The target is a trafficking protein particle complex subunit from Paramecium, possibly a single domain of it.

Target sequence: MKNTIKYICLLDSKNVPIICRNYENFDEAYIELTINTQCDLIDLAYQISPNNGYMGQIGIMNELKIFGFMSMTENKIIMICTKEEKRPKDLLKQIYDLYKSYILNPFFEEKNLQDLLKKIDDCVNAYNYNDE

Starting minibinder sequence: FGQKKDFKEFLKNLGDPSAKKTHRSLVKKYAKEVGEIGDPKILKEFMETVNYALQQYLDAQSN

Modelled complex:
């Protein structure tokens, strides 16, 4: 088990957080400022080179790598990982696919959010367990 | 944003816990200039500078 994934944030097109998963107990003020900053950087990168999907590593802070994902509907996923993580592209796509299924479900009331969060957590655990 | 003076001023304001401007406002101000330049190399330098300065600011806040 590599346990490289430390934080995940999925945001709407207005950069408002929809889903936040904190696997490392980061301080909330710390992580909020970090995520807001990454949103601004992703928007700038998209402005210069519009390309949807996995954006690769958008930053590094001490021993943590920050990866980005931008969907065609301008949803963002920001993922904070340990330095050992190289390319979490497939995990980011899986998380986005789970979110798409969630929002396309006409019965996704607030109680269904817990099911989505569990599915995301399961996806992260499987990734950590199966990574080579 | 490609000038060394601009980088130093940006780092100083971003890393100062007593600064009046919010971190996000400062990032957006300089991001506009980088976007107008449109050079991927300048973008990479800006993103690295922003993340370095953010880390310095956050480390100072957490003691």
């Amino acid at each position: 088990m590599k346990n490289t994934i430390k934080y995940i944030c999925l945001l709407d097109s207005k950069n408002v957080p929809i889903i936040c998963r904190n696997y490392e107990n980061f301080d909330e003020a710390y992580i909020e400022l970090t995520i807001n900053t990454q949103c601004d950087l992703i928007d700038l990168a998209y402005q210069i080179s519009p390309n949807n999907g996995y954006m690769g590593q958008i930053g590094i802070m001490n021993e943590l790598k920050i990866f980005g994902f931008m969907s065609m509907t301008e949803n963002k996923i920001i993922m904070i990982c340990t330095k050992e993580e190289k390319r979490p592209k497939d995990l980011l796509k899986q998380i986005y696919d789970l979110y798409k299924s969630y929002i396309l479900n006409p019965f996704f009331e607030e109680k269904n959010l817990q099911d989505l969060l569990k599915k995301i957590d399961d996806c992260v655990n499987a990734y950590n367990y199966n990574d080579e | 944003f490609g000038q060394k003076k601009d980088f130093k001023e940006f780092l100083k304001n971003l890393g100062d816990p007593s600064a009046k401007k919010t971190h996000r406002s400062l990032v957006k101000k300089y991001a506009k200039e980088v976007g107008e330049i449109g050079d991927p190399k300048i973008l990479k330098e800006f993103m690295e500078t922003v993340n370095y300065a953010l880390q310095q600011y956050l480390d100072a806040q957490s003691n």

All structures and binding effects described here were predicted by computation, and none was measured.

The first variant made three swaps in the binder, Lys28→Asn/Leu54→Phe/Leu58→Phe. Lys28 had rested against the target's Asp40, Leu54 against its Leu33, Thr34, Thr37 and Met61, and Leu58 against its Tyr30. Computed binding fell sharply, and the variant could not be placed reliably on the target. The rings may have been too bulky for the leucine sites, though the lost positive charge could also have mattered.

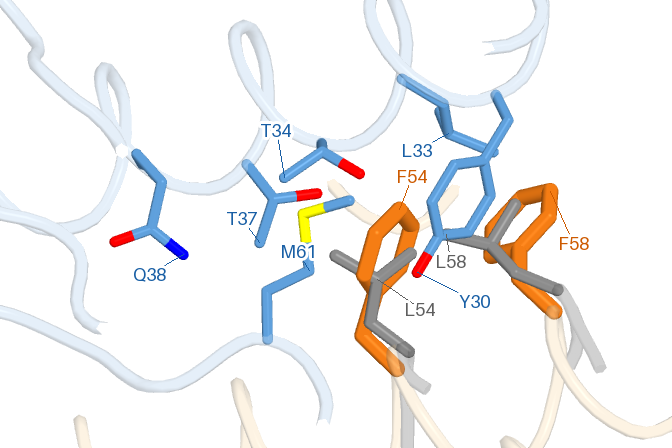
Leu54→Phe and Leu58→Phe near the target's Tyr30, Leu33, Thr34, Thr37 and Met61, with old side chains gray, new ones orange and target residues blue. Only one of the repeated predictions is pictured each time, with dashes for its possible hydrogen bonds; the text goes by what most predictions agree on, which may be fewer bonds.

Lys41→Glu reversed a charge in the binder's third helix, at a position with no lasting target contact. This variant ranked lower than the parent sequence. The glutamate made no steady contact either, while binder Leu54 lost the target's Met61. Added negative charge may have been unfavorable near an acidic target, but no direct contact explained the result.

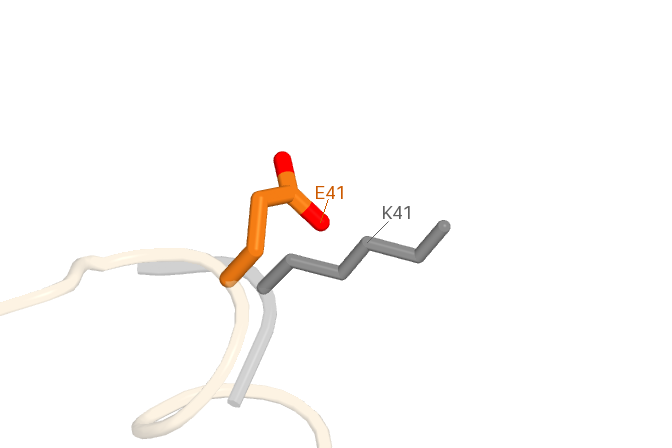
Lys41→Glu, with no target residue close enough to draw.

Next came Arg24→Tyr/Leu43→Tyr/Leu58→Asn. Arg24 had touched the target's Asn36 and formed a salt bridge with its Asp40, Leu43 had nestled against its Leu44, Ala45 and Ile48, and Leu58 had met its Tyr30. By the model, binding became far less likely, and no dependable complex emerged. Removing a charge pair while disturbing hydrophobic contacts offered several possible causes.

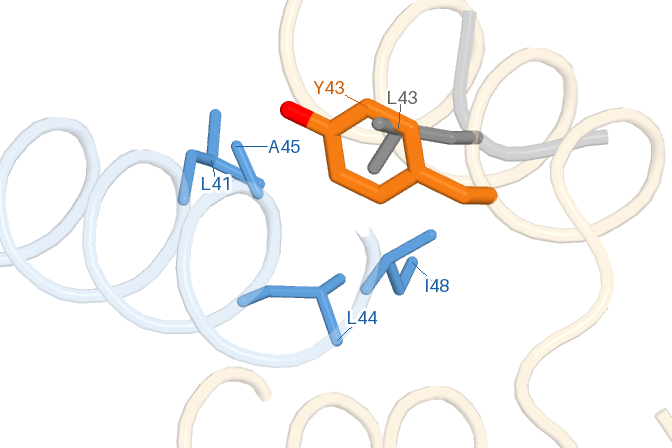
Leu43→Tyr beside the target's Leu41, Leu44, Ala45 and Ile48.

Gly35→Ile/Leu43→Ile changed a glycine that grazed the target's Leu44, Gln47 and Ile48, along with the leucine on that same target helix. The variant ranked much lower, and its binding position was uncertain. A side chain at 35 may have crowded the helix, or isoleucine's branch near the backbone may have fitted poorly at 43.

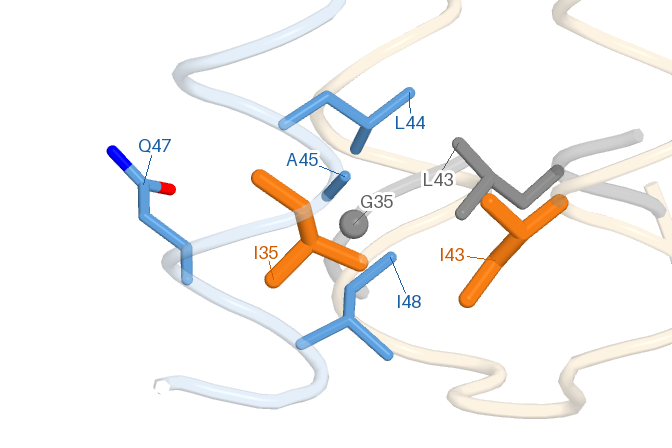
Gly35→Ile and Leu43→Ile by the target's Leu44, Ala45, Gln47 and Ile48.

Ala53→Ser added a hydroxyl at a third-helix position that had no steady target contact. The modelled interaction got stronger, and this variant became the parent sequence. Ser53 made no steady contact itself, but binder Lys28 gained a salt bridge to the target's Asp40, Asn51 reached its Gly59, and Leu58 reached its Leu33. Binder His23 lost its packing with the target's Leu33 and its hydrogen bond to Thr37, and binder Leu54 left the target's Met61. The benefit seemed indirect, perhaps a small shift in how the helices sat.

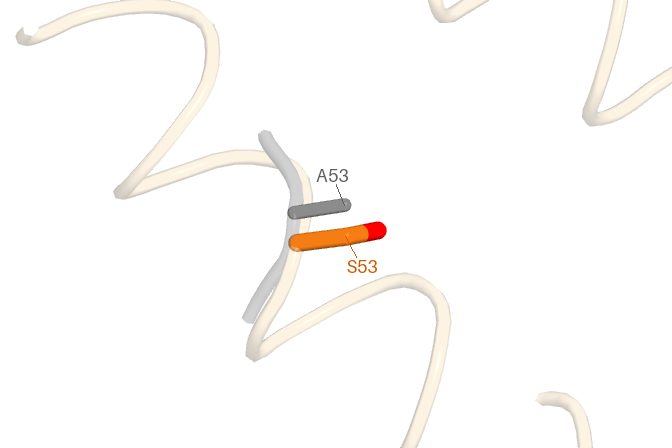
Ala53→Ser, with no target residue within drawing range.

Leu43→Phe/Leu58→Phe replaced the leucines lying against the target's Leu44, Ala45 and Ile48 and against its Tyr30 and Leu33, respectively. Computed binding went down steeply. Phe43 kept the same partners and Phe58 traded the target's Leu33 for Met61, but binder Met47 came away from the target's Leu41. The larger rings may have propped the surfaces apart, so keeping the same neighbors did not guarantee the same fit.

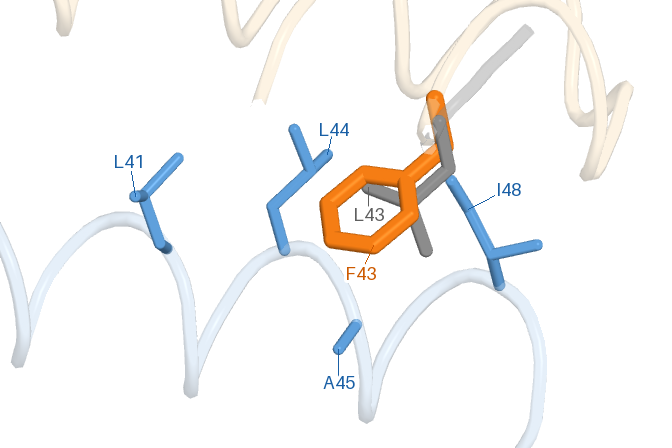
Leu43→Phe against the target's Leu41, Leu44, Ala45 and Ile48.

Lys4→Pro altered a first-helix residue that lay off the interface. The ranking hardly moved, and the parent sequence stayed. Pro4 was also out of contact, though binder Gln55 gained packing against the target's Asn62. Proline is often tolerated near the start of a helix, which may have applied here.

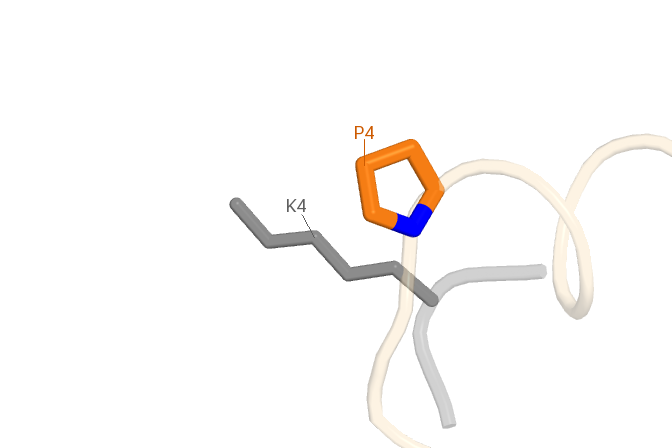
Lys4→Pro, with no target residue near enough to show.

Arg24→Ile/Leu43→Arg involved the arginine paired with the target's Asp40 and the leucine on its Leu44, Ala45 and Ile48. The modelled interaction got much weaker, with no trustworthy bound arrangement. A charge on that hydrophobic patch was a plausible cause, although the salt bridge was removed at the same time.

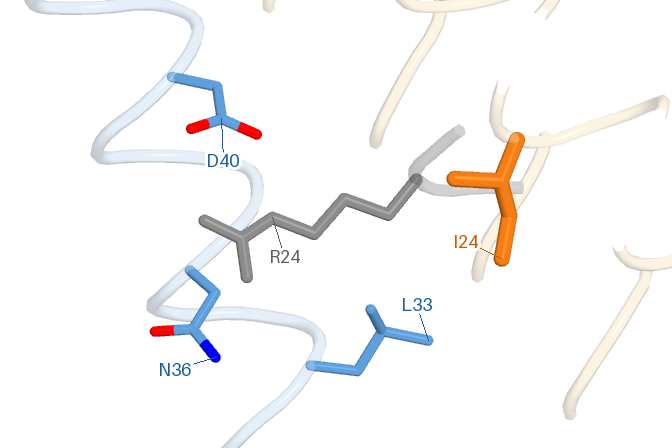
Arg24→Ile near the target's Leu33, Asn36 and Asp40, with the variant laid onto the earlier design's pose.

In Phe1→Ser/His23→Phe, the terminal phenylalanine had no steady partner, and the histidine by now only brushed the target's Thr37. The variant ranked higher, and both swaps were carried forward. Phe23 lay against the target's Leu33 and Thr37, while Ser1 stayed out of contact. The backbone of binder Gly35 gained a hydrogen bond to the target's Gln47, and binder Gln55 packed against its Asn62, though Arg24's salt bridge and Leu58's contact with the target's Leu33 lapsed. A nonpolar ring probably suited this patch better than histidine, but that swap was not tested alone.

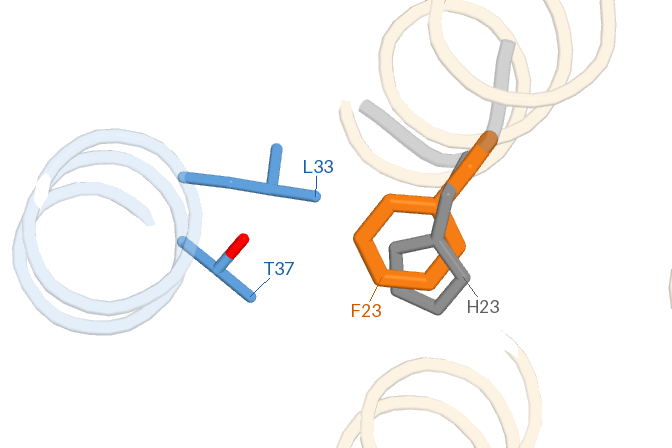
His23→Phe next to the target's Leu33 and Thr37.

Asp16→Ser/Ser18→Asp moved a negative charge along a binder loop that made no steady target contact. Computed binding was essentially unchanged, and the swaps were not kept. Neither new residue engaged the target, and the net charge was the same.

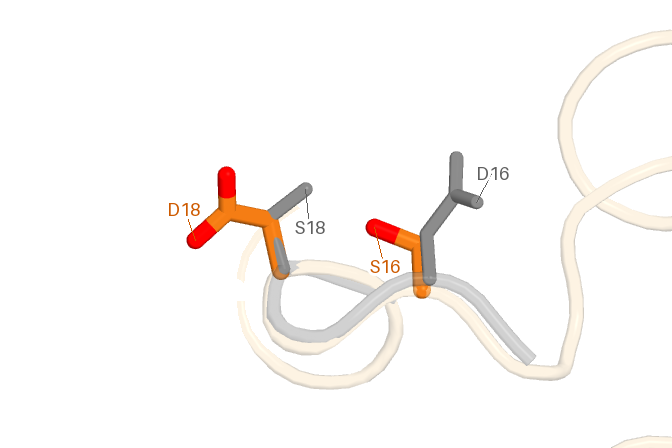
Asp16→Ser and Ser18→Asp, with no target residue close enough to draw.

Gly35→Asp/Gly38→Ile/Leu58→Lys followed. Gly35 had hydrogen-bonded through its backbone to the target's Gln47, Gly38 had skimmed its Ile48, and Leu58 had leaned on its Tyr30. The variant ranked far lower, and the model found no convincing placement. The glycines may have allowed a close approach or a tight turn, and lysine may have been a poor substitute for leucine's hydrophobic packing.

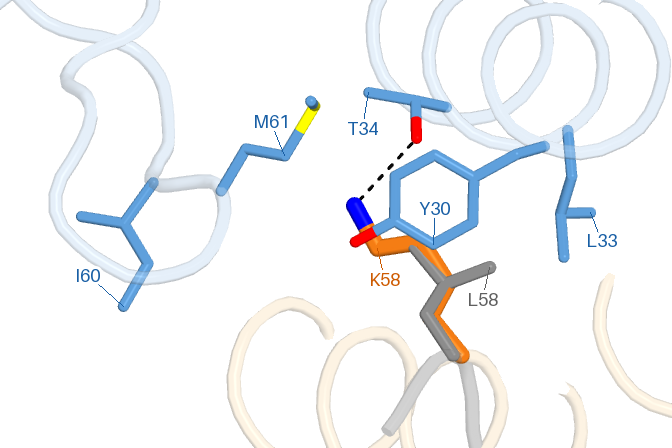
Leu58→Lys near the target's Tyr30, Leu33, Thr34, Ile60 and Met61.

Asp39→Pro/Leu43→Met/Asn51→Val changed a loop residue without a steady partner, the leucine on the target's Leu44, Ala45 and Ile48, and an asparagine. That asparagine had hydrogen-bonded to the target's Gln38 and Ile58 backbone and touched its Gly59. Binding was much less likely by the model, and the complex was poorly defined. Valine's side chain could not supply those hydrogen bonds, though either other swap may have contributed.

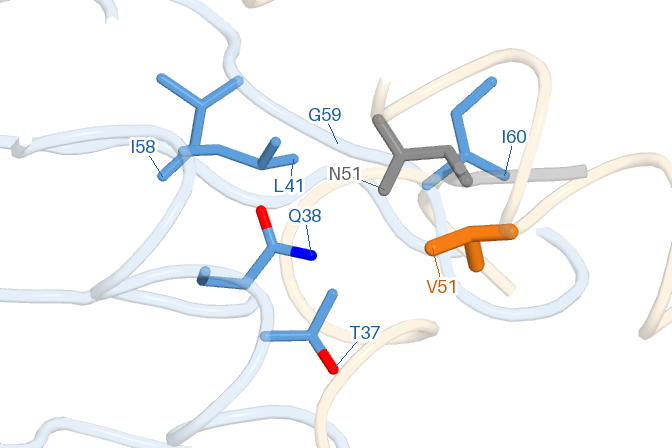
Asn51→Val near the target's Gln38, Ile58 and Gly59, with the variant laid onto the earlier design's pose.

Of the residues replaced in Ser1→Asn/Pro40→Lys/Gln56→Glu, only Pro40 had a steady partner, the target's Ile48. The variant ranked about level with the parent sequence, which was retained. Lys40 just grazed the target's Ile48 and Ser49, and the other new residues stayed clear, suggesting that the proline's contact was dispensable.

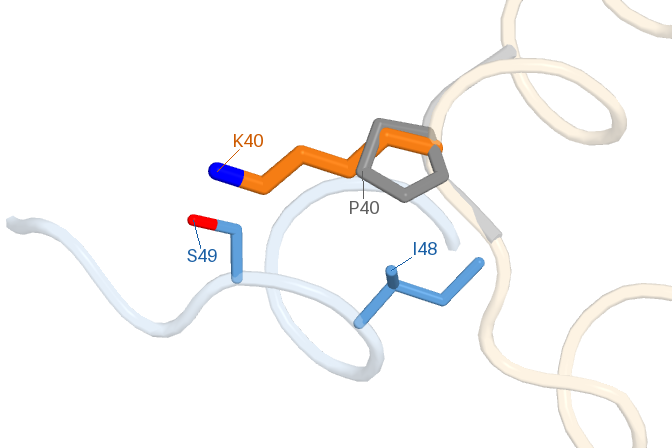
Pro40→Lys by the target's Ile48 and Ser49.

Gln3→Phe/Leu11→Arg/Glu36→Lys replaced two first-helix residues off the interface and a glutamate that lightly touched the target's Gln47. Computed binding went up, making this the parent sequence. None of the new residues held a target contact. However, binder Val27 now met the target's Asp40, and binder Leu54 and Gln55 met its Met61, while the contacts of binder Gly35 and Pro40 faded. Greater positive charge may have suited the acidic target, or the helices may have resettled, and no single swap could be credited.

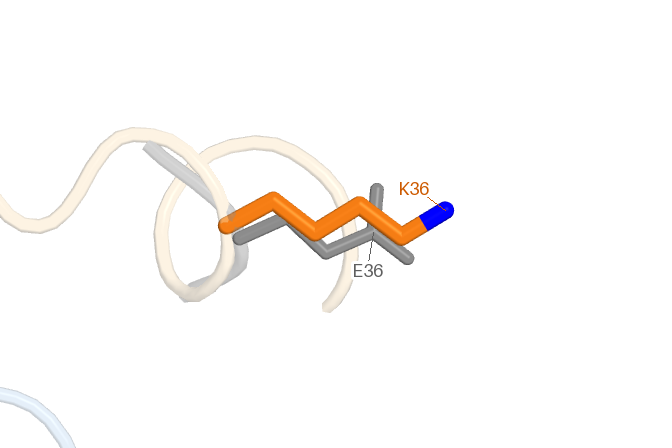
Glu36→Lys, with no target residue within drawing range.

Arg24→Phe/Lys28→Thr exchanged two residues then salt-bridged to the target's Asp40, with Arg24 also touching its Leu33. The modelled interaction held about steady, and the parent sequence remained. Phe24 lay against the target's Leu33 and Asn36, and Thr28 had no steady partner. Binder Leu58 regained the target's Leu33, while Val27 left its Asp40. New packing may have offset the lost charge pairs, which suggested that the earlier Arg24 variants had suffered mainly from their other swaps.

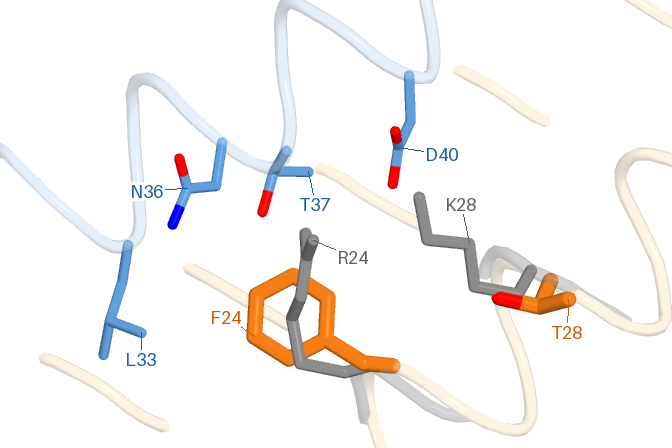
Arg24→Phe and Lys28→Thr near the target's Leu33, Asn36, Thr37 and Asp40.

Arg11→Leu/Lys36→Glu/Thr49→Ile restored two starting residues and altered the third helix, all at positions without steady contacts. This variant ranked lower. Glu36 again brushed the target's Gln47, and binder Leu54 lost its hold on the target's Met61. The result fitted a preference for positive charge, although Thr49→Ile prevented a clean test.

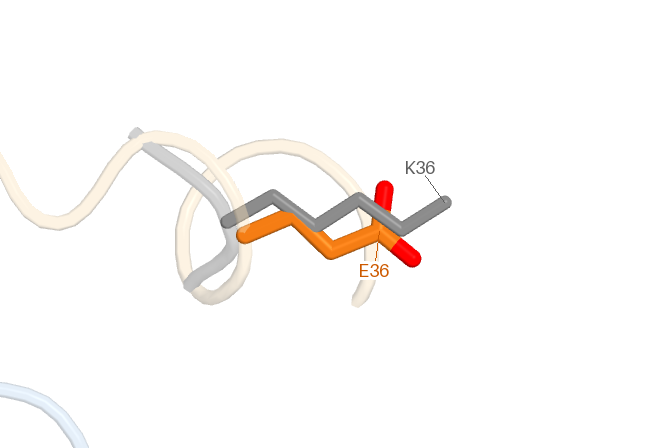
Lys36→Glu, with no target residue near enough to show.

Gly35→Phe/Leu43→Ala enlarged the residue skimming the target's Leu44, Gln47 and Ile48 and shrank the one seated on its Leu44, Ala45 and Ile48. Computed binding dropped by a wide margin. Phe35 met the target's Gln47, but Ala43 scarcely reached its Ile48. Farther along, binder Leu54 lost the target's Met61, and binder Asp59 lost a hydrogen bond to its Asn62. The ring apparently could not make up for the missing leucine and may itself have displaced the binder.

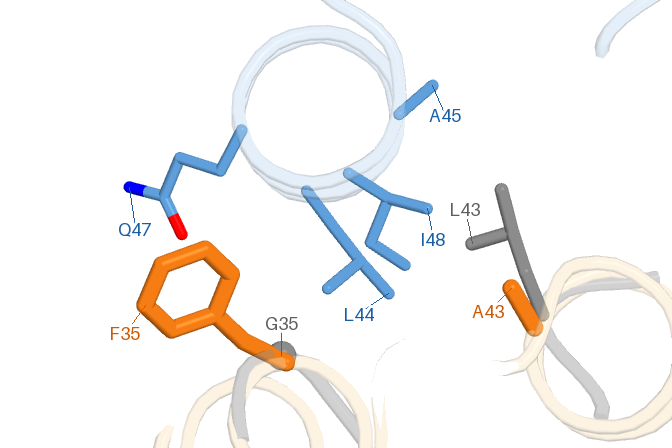
Gly35→Phe and Leu43→Ala by the target's Leu44, Ala45, Gln47 and Ile48.

In Phe23→Leu/Gln55→Met/Leu58→Ala, Phe23 had covered the target's Leu33 and Thr37, and Leu58 its Tyr30 and Met61. Gln55 had touched the target's Met61 and Asn62 and hydrogen-bonded to the latter's backbone. The modelled interaction got weaker. Leu23 only grazed the target's Leu33, Met55 kept only packing with its Asn62, and Ala58 kept only its Tyr30. Binder Leu54 also left the target's Met61. Thinner packing and the lost hydrogen bond probably shared the cost.

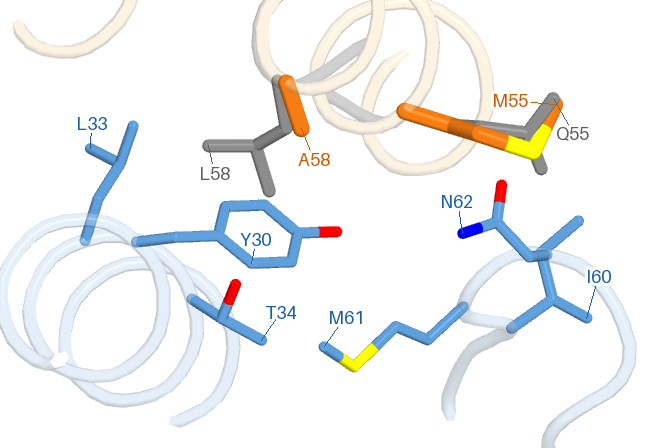
Gln55→Met and Leu58→Ala near the target's Tyr30, Met61 and Asn62.

The best design overall carried Phe1→Ser/Gln3→Phe/Leu11→Arg/His23→Phe/Glu36→Lys/Ala53→Ser. It ranked far higher than the start, and its interface was predicted with confidence.

Final sequence: SGFKKDFKEFRKNLGDPSAKKTFRSLVKKYAKEVGKIGDPKILKEFMETVNYSLQQYLDAQSN

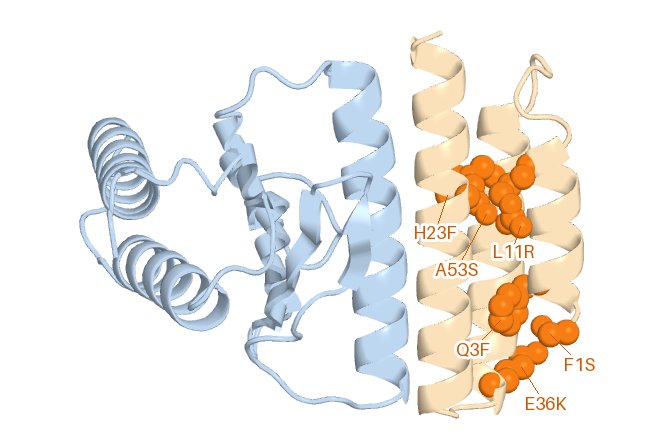
The whole final complex, with the target pale blue, the binder pale orange and side chains that differ from the start as orange spheres.

The predictions favored a binder whose second and third helices laid hydrophobic side chains along the target. Binder Val34, Leu43, Phe46, Met47 and Val50 together covered the target's Leu41, Leu44, Ala45, Ile48 and Ile58. Binder Phe23, Leu54, Tyr57 and Leu58 covered its Tyr30, Leu33, Thr34, Thr37 and Met61. Polar binder side chains at Asn51, Gln55 and Asp59 supplied hydrogen bonds to the target's Gln38, Ile58 backbone and Asn62. Binder Arg24 and Lys28 paired with the target's Asp40, although a variant with an aromatic ring at 24 did about as well without either.

The predictions also favored keeping leucine at binder positions 43 and 58 and glycine at 35. Every variant that changed one of these ranked lower, though always alongside other swaps. Extra bulk or charge at those sites, trimming the leucines to alanine, and replacing the binder's Lys41 or Lys36 with glutamate looked best avoided.